# A nanobody against ribosomal protein uL22

The starting design is a nanobody that lays its CDR3 loop along a strand of uL22, a protein of the large bacterial ribosomal subunit. Every structure here comes from a model, and effects on binding are predicted by evaluating those modelled interfaces, not measured.

Target sequence: MGAQGSGLRASLRRVHLSPQKARLVLNMVRGRQIEDAQQILQHSTKKGARLVLKLLNSAIANARERNVRGSGEIDIDRLWVTGAWADMGRPLKRYMPRAQGRASPIRKRFSHLTLVLSEK

Starting nanobody: EVQLVESGGGLVQPGGSLRLSCAASGFSINDYAMAWFRQAPGKEREFVAESVKGYPTDYGASVVGRFTMSRDDSKNTVYLQMNSLRAEDTAVYYCAAEALLVVDGQSLYWGQGTLVTVSS

Computed backbone of the complex, before any changes:
Amino acid sequence: MGAQGSGLRASLRRVHLSPQKARLVLNMVRGRQIEDAQQILQHSTKKGARLVLKLLNSAIANARERNVRGSGEIDIDRLWVTGAWADMGRPLKRYMPRAQGRASPIRKRFSHLTLVLSEK
Amino acid sequence: EVQLVESGGGLVQPGGSLRLSCAASGFSINDYAMAWFRQAPGKEREFVAESVKGYPTDYGASVVGRFTMSRDDSKNTVYLQMNSLRAEDTAVYYCAAEALLVVDGQSLYWGQGTLVTVSS
Repeated sequence: MGAQGSGLRASLRRVHLSPQKARLVLNMVRGRQIEDAQQILQHSTKKGARLVLKLLNSAIANARERNVRGSGEIDIDRLWVTGAWADMGRPLKRYMPRAQGRASPIRKRFSHLTLVLSEK
Repeated sequence: EVQLVESGGGLVQPGGSLRLSCAASGFSINDYAMAWFRQAPGKEREFVAESVKGYPTDYGASVVGRFTMSRDDSKNTVYLQMNSLRAEDTAVYYCAAEALLVVDGQSLYWGQGTLVTVSS
């Protein structure tokens, strides 16, 4: 819980999966060692598993690259998914003023997925 | 190094047309949400358009029907075709890129902007 300096945060934006559906997949891997998380995602039939696996694999690859560059020693064998959550995705148009008082259709929601990997 | 270089701004008469370009380097535009924003003097930055590969382009209400954003993946460039220009379209136009997948680091980049002046 209180580990410092060894965490990696990885995010995937504009995911076409509702936050509720994304959380079902993220819940399967929260608290798992990264190898276990990979196996769970590889064998899952849920639609979002492939996306979360891509995100997880990218975070692991980044950790390996940091070790190659010598900028930090990260023990891949000790990495765990210590955080996993989904937010409602917000496009760049969040800077746009919206017309007030106009009814808008309910739009399909994007998700913003986040994983935190930390050594334990 | 991530860079965004806008070009194509200039002086144009009302009703005229202009095409802006934003050449990206250091990343593939297919891995980013690409967008155009504009800022008139003394006003807040306003959303113009956003393109994410594989999804319909989203436009700001003030420009829908008049502006068209497009991508050329082979040149790693996005464009903004501006038609039926009005005096209120006068602004500095900025290209923006937000990474879809981020592992620790900067995810949002802006170009320096290109000035568009619509005046008789």

Numbering runs sequentially along each chain, without an antibody scheme. CDR3 pairs backbone to backbone with target Arg9, Ser11 and Arg13, while the binder's Leu101 and Val103 rest against a helix around target Ser58. The binder's Glu50, Asp58, Glu98 and Asp104 form salt bridges with basic target residues. Each variant is built on the working design, the best so far, and compared with it.

## The CDR3 strand and its surroundings

What happens with Glu50Tyr + Ala96Ile + Asp104Glu? The modelled interface deteriorates sharply, and no reliable pose emerges. Tyrosine cannot reproduce Glu50's salt bridge to target Arg14, a plausible cost, though the other changes may contribute.

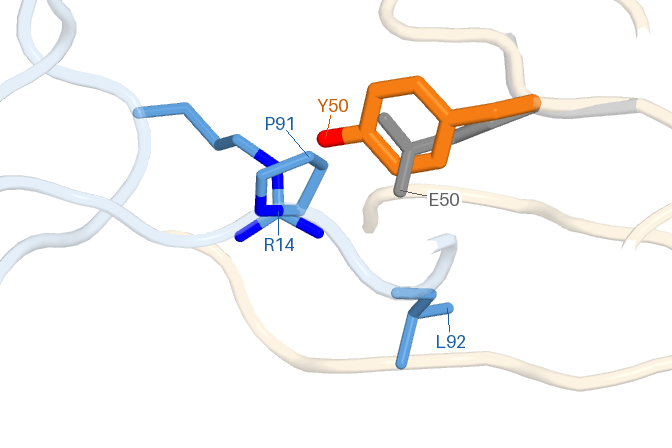
Glu50Tyr overlaid on the earlier pose near target Arg14 and Leu92, with old side chains gray, new ones orange and target residues blue. These views use one predicted model apiece and draw its polar contacts as dashes; the text counts only contacts that most of the models share.

How does Leu101Phe fare? It ranks worse, and its placement is uncertain. Leucine sits against target Leu12, Lys54 and Ser58, where a rigid ring may fit poorly between strand and helix.

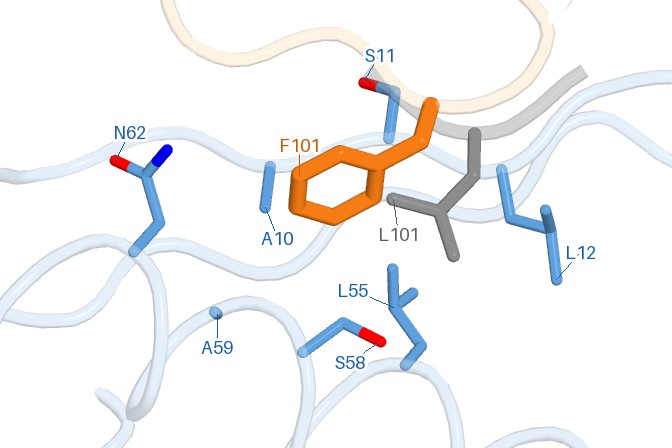
Leu101Phe near target Leu12, Leu55 and Ser58.

What about Leu100Trp? This change is predicted to diminish binding. Tryptophan keeps the backbone bond to target Arg13 but packs against target Leu12 and Arg14 instead of Arg13 and Arg14. The binder also loses Ala99's bond to target Arg13 and Val103's contact with target Ser58, suggesting that the large indole nudges the loop.

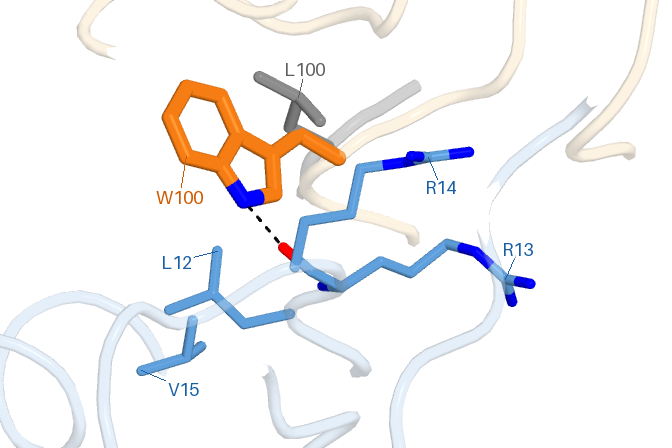
Leu100Trp beside target Leu12, Arg13 and Arg14.

Where does Ala33Tyr + Val102Ile + Asp104Glu land? It ranks far worse, with no dependable pose. Tyrosine may crowd target Arg14, which Ala33 touches, or the longer glutamate may misalign the salt bridge to target Arg66.

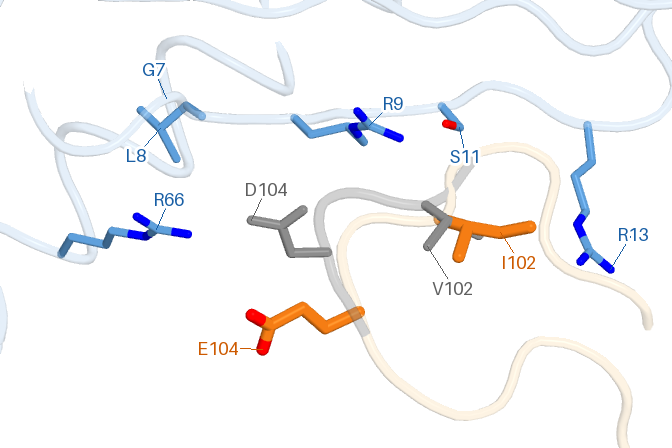
Val102Ile and Asp104Glu near target Arg9, Ser11 and Arg66.

What follows from Ala99Pro + Leu101Ile + Asp104Gly? The modelled interface deteriorates. Ile101 adds a contact with target Leu55 and Val102 one with target Arg13, but Pro99 only grazes that arginine, where alanine had a backbone bond. Gly104 keeps its backbone pairing with target Arg9 while giving up the Arg66 salt bridge and Leu8 packing.

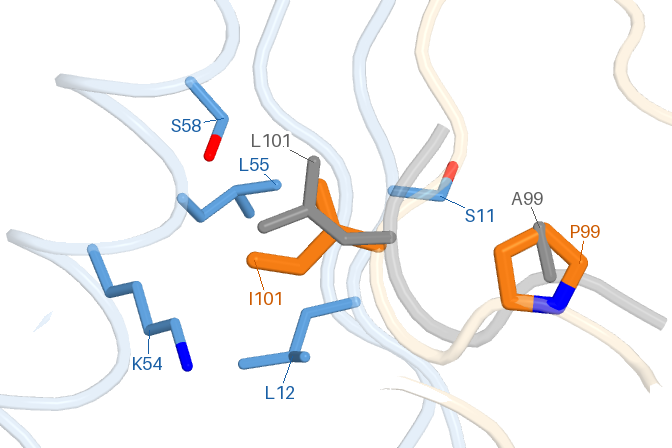
Leu101Ile and Ala99Pro with target Leu12, Lys54, Leu55 and Ser58.

## The loops around the target's arginines

How does Glu50Leu + Tyr55Arg + Asp104Ser compare? Predicted binding falls steeply, and the model cannot place the binder with confidence. The acids that pair with target Arg14 and Arg66 disappear, while a positive charge replaces the ring against target His16. That probably suits this basic surface badly.

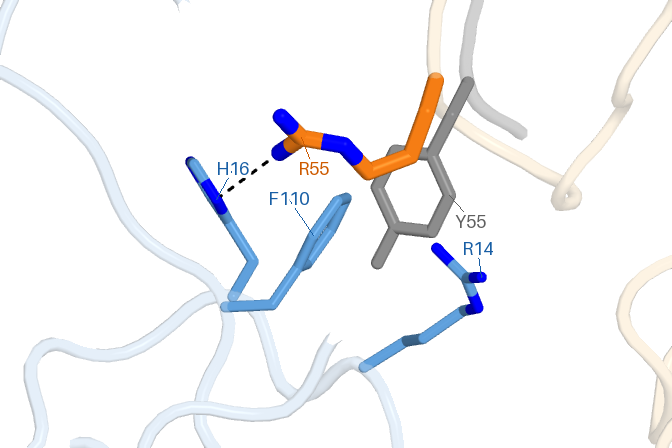
Tyr55Arg near target Arg14, His16 and Phe110.

What comes of Glu98Tyr + Leu101Tyr + Asp104Tyr? The variant ranks much worse and lacks a trustworthy pose. Neutral rings replace both the leucine against the target helix and the acids that engage target Arg13, Arg14, Arg94 and Arg66, so charge and fit may suffer together.

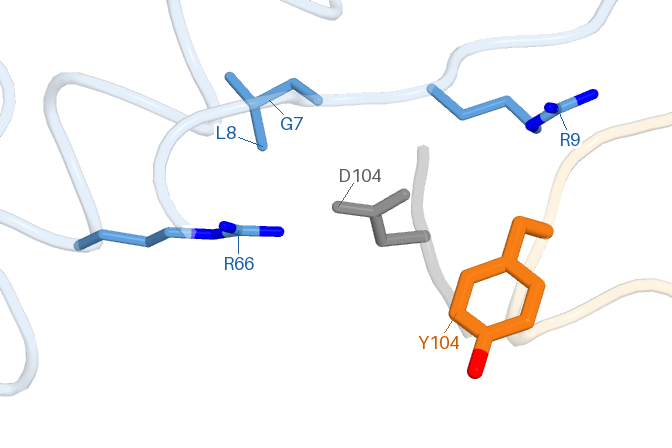
Asp104Tyr overlaid on the earlier pose near target Leu8, Arg9 and Arg66.

And Ser28Thr + Ala99Pro + Leu101Ile? The modelled interface deteriorates greatly, leaving the pose unresolved. The binder's Ser28 makes no consistent target contact, and the other changes retain a pose when combined with Asp104Gly, so the contacts do not explain so large a drop.

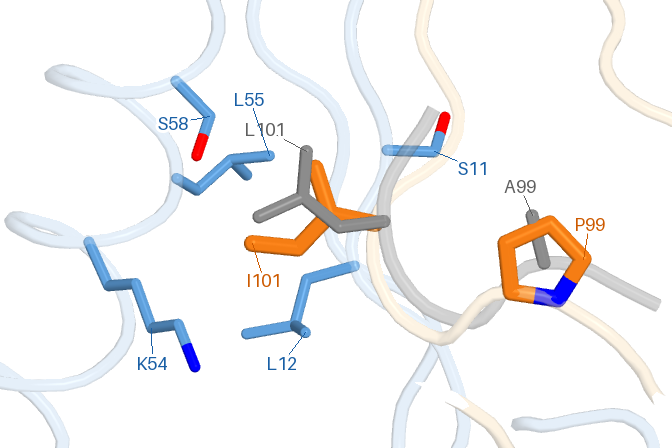
Leu101Ile and Ala99Pro near target Ser11, Leu12 and Leu55.

What does Tyr55Ala + Glu98Asp + Leu101Phe do? It is predicted to diminish binding severely, with no settled pose. Leu101Phe is already unfavorable alone. In addition, alanine removes the ring against target His16, and the shorter aspartate may struggle to reach the target's arginines.

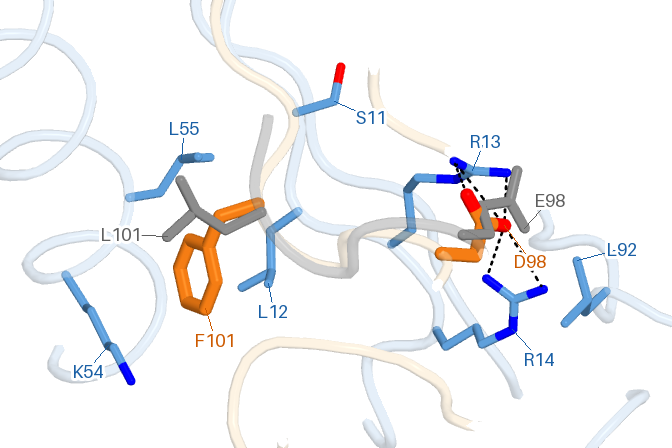
Glu98Asp and Leu101Phe near target Leu12, Arg13 and Arg14.

How does Glu98Tyr fare by itself? It ranks far worse, and no reliable pose is found. Glutamate bridges target Arg13, Arg14 and Arg94, so this isolated change suggests that the cluster needs a negative partner, though tyrosine's bulk could also matter.

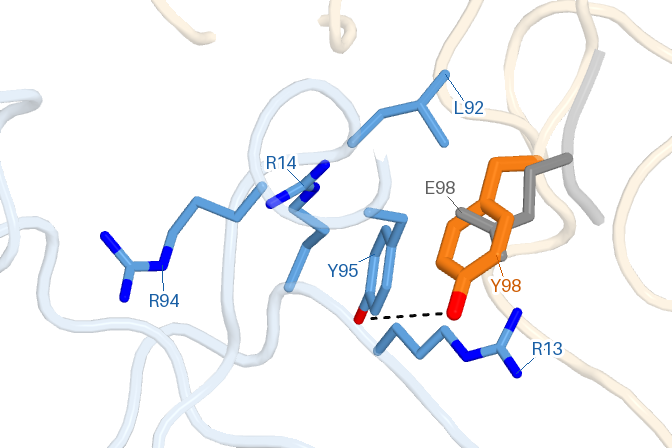
Glu98Tyr among target Arg13, Arg14 and Arg94.

What results from Val52Asp + Ala99Tyr + Leu100Met? Predicted binding drops heavily, and the placement is doubtful. The binder's Val52 only brushes target Arg14, whereas Ala99 and Leu100 hold target Arg13 through their backbones. Tyrosine might disturb that pairing, but no change is isolated here.

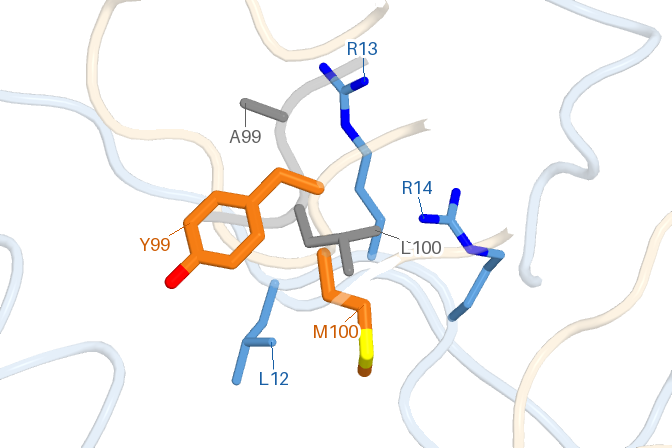
Leu100Met and Ala99Tyr beside target Leu12, Arg13 and Arg14.

## The CDR2 flank and the target helix

What is the effect of Asp58Gly + Val103Ile + Leu108Phe? The modelled interface improves, and this becomes the working design. The larger Ile103 reaches target Leu8 as well as Ala10, Ser58 and Asn62, though it no longer touches Ala59. Gly58 gives up the salt bridge to target Lys93, and Phe108 makes no lasting contact.

The pose also shifts. The binder's Phe47 moves from target Lys93 and Met96 to Leu92 and Arg94, Phe37 leaves target Leu92, and Glu50 gains a salt bridge to target Arg94. Either this reseating or the fuller hydrophobic side chain at 103 could account for the gain.

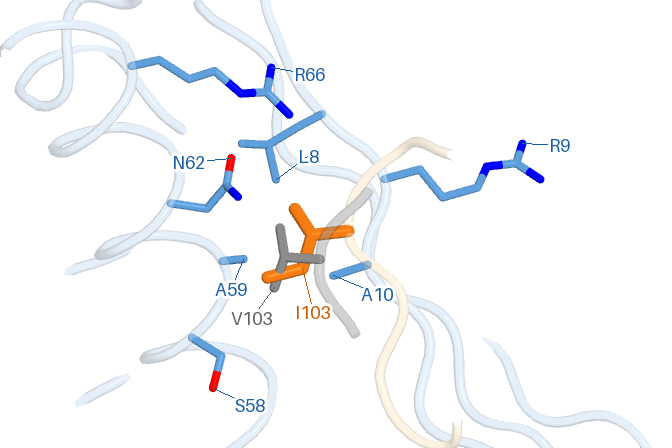
Val103Ile among target Leu8, Ala10, Ser58 and Asn62.

How does Tyr55His + Tyr59Phe + Leu100Tyr turn out? It ranks better and is carried forward. His55 touches target Phe110 as well as His16, a possible source of the gain. Phe59 preserves the backbone bond to target Tyr95 and packing on Pro97, while Tyr100 keeps leucine's contacts with target Arg13 and Arg14. The binder's Leu101 loses target Leu12, and Ser107 trades its hydrogen bond to target Arg13 for packing.

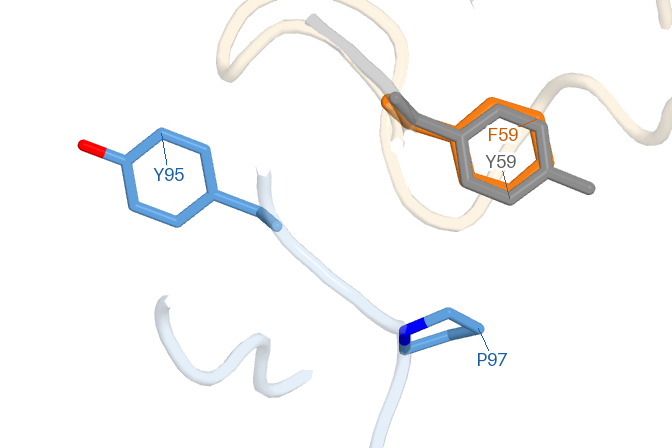
Tyr59Phe beside target Tyr95 and Pro97.

What about Phe59Tyr + Ala99Pro + Tyr100Leu? The variant is predicted to diminish binding. The restored residues keep the same contacts, and Pro99 even gains a backbone bond to target Arg13. Packing of Asp104 on target Arg66 and of Ser107 on target Arg13 fades, but the contacts offer no clear explanation.

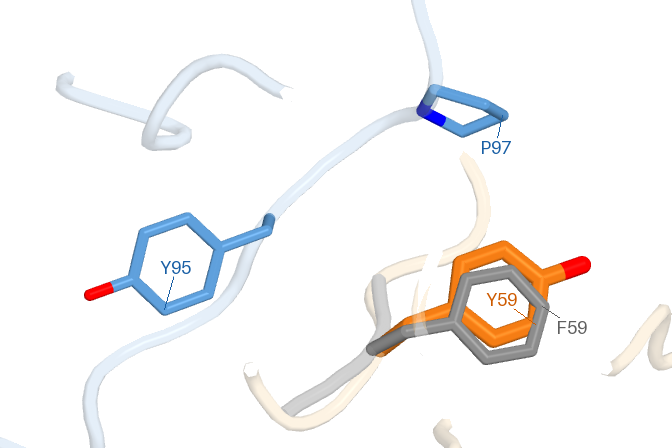
Phe59Tyr next to target Tyr95 and Pro97.

## Around target Arg13 and Arg14

Where does Val52Ile rank? It comes out about level, so valine stays. Both side chains rest against target Arg14 and Phe110, and the extra carbon finds no new partner.

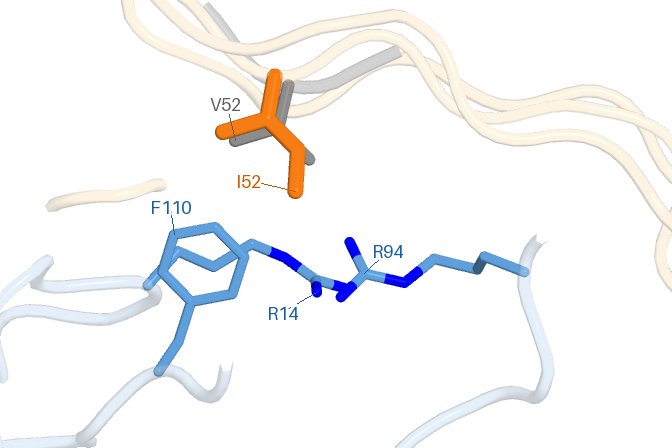
Val52Ile near target Arg14, Arg94 and Phe110.

What does Val102Ser do? It is predicted to boost binding and joins the working design. Serine keeps the backbone pairing with target Ser11 and adds a hydrogen bond to target Arg13, suggesting that a hydroxyl suits this spot better than valine's hydrocarbon. Ala99 regains its bond to that arginine, and Leu101 packs against target Leu12 and Leu55. Asp104 and Ser107 lose the same packing as in the Phe59Tyr variant, so those losses need not be costly.

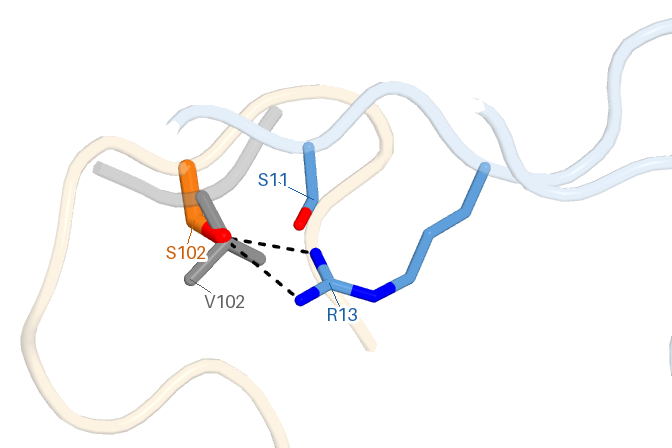
Val102Ser with target Ser11 and Arg13.

What happens with Glu98Asp + Ile103Val + Asp104Gly? The modelled interface deteriorates markedly, with no credible pose, and the changes are dropped. All shorten side chains, plausibly weakening the hold on target Arg13 and Arg14, the helix and Arg66 at once.

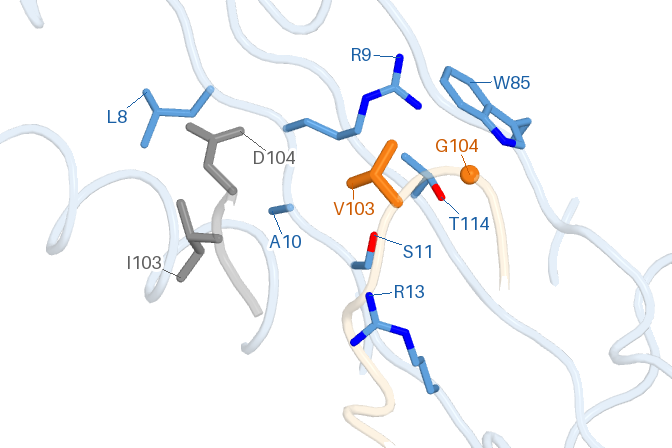
Ile103Val and Asp104Gly overlaid on the earlier pose, with target Leu8, Arg9 and Ala10.

## What this target wants

The best design overall carries Tyr55His + Asp58Gly + Tyr59Phe + Leu100Tyr + Val102Ser + Val103Ile + Leu108Phe. It ranks far better than the start, and its predicted interface is confident.

Final nanobody: EVQLVESGGGLVQPGGSLRLSCAASGFSINDYAMAWFRQAPGKEREFVAESVKGHPTGFGASVVGRFTMSRDDSKNTVYLQMNSLRAEDTAVYYCAAEAYLSIDGQSFYWGQGTLVTVSS

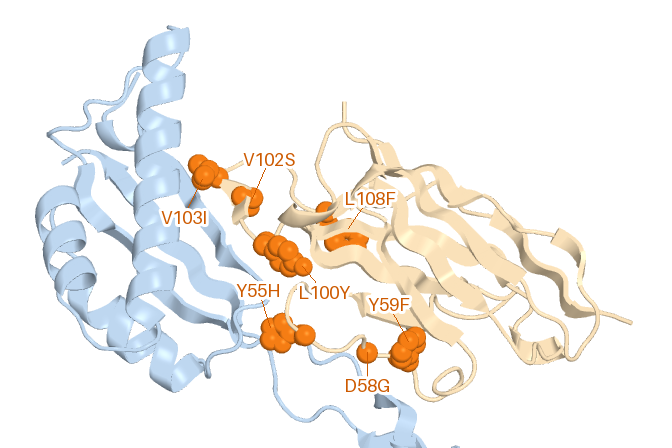
The final complex, with the target pale blue, the binder pale orange and side chains that differ from the start as orange spheres.

The predictions favor a CDR3 whose backbone pairs with target Arg9, Ser11 and Arg13, with a small hydrogen-bonding serine at binder position 102. They favor aliphatic side chains, Leu101 and Ile103, between the target's strand and helix. They also favor well-placed acids: Glu98 for target Arg13 and Arg14, Glu50 for target Arg14 and Arg94, and Asp104 for target Arg66. Only position 98 is tested alone among these, and the bridge to target Lys93 appears dispensable.

On the flank, the preferred design sets His55 against target His16 and Phe110, Phe59 against target Pro97, and Tyr100 against target Arg14, though these rings arrive together and cannot be credited separately. Valine and isoleucine serve about equally at binder position 52.

The predictions argue against tyrosine at binder position 98, an aromatic ring at 101 and tryptophan at 100. Variants that replace Glu50 or Asp104, shorten Glu98 or put proline at 99 also rank worse, although always alongside other changes.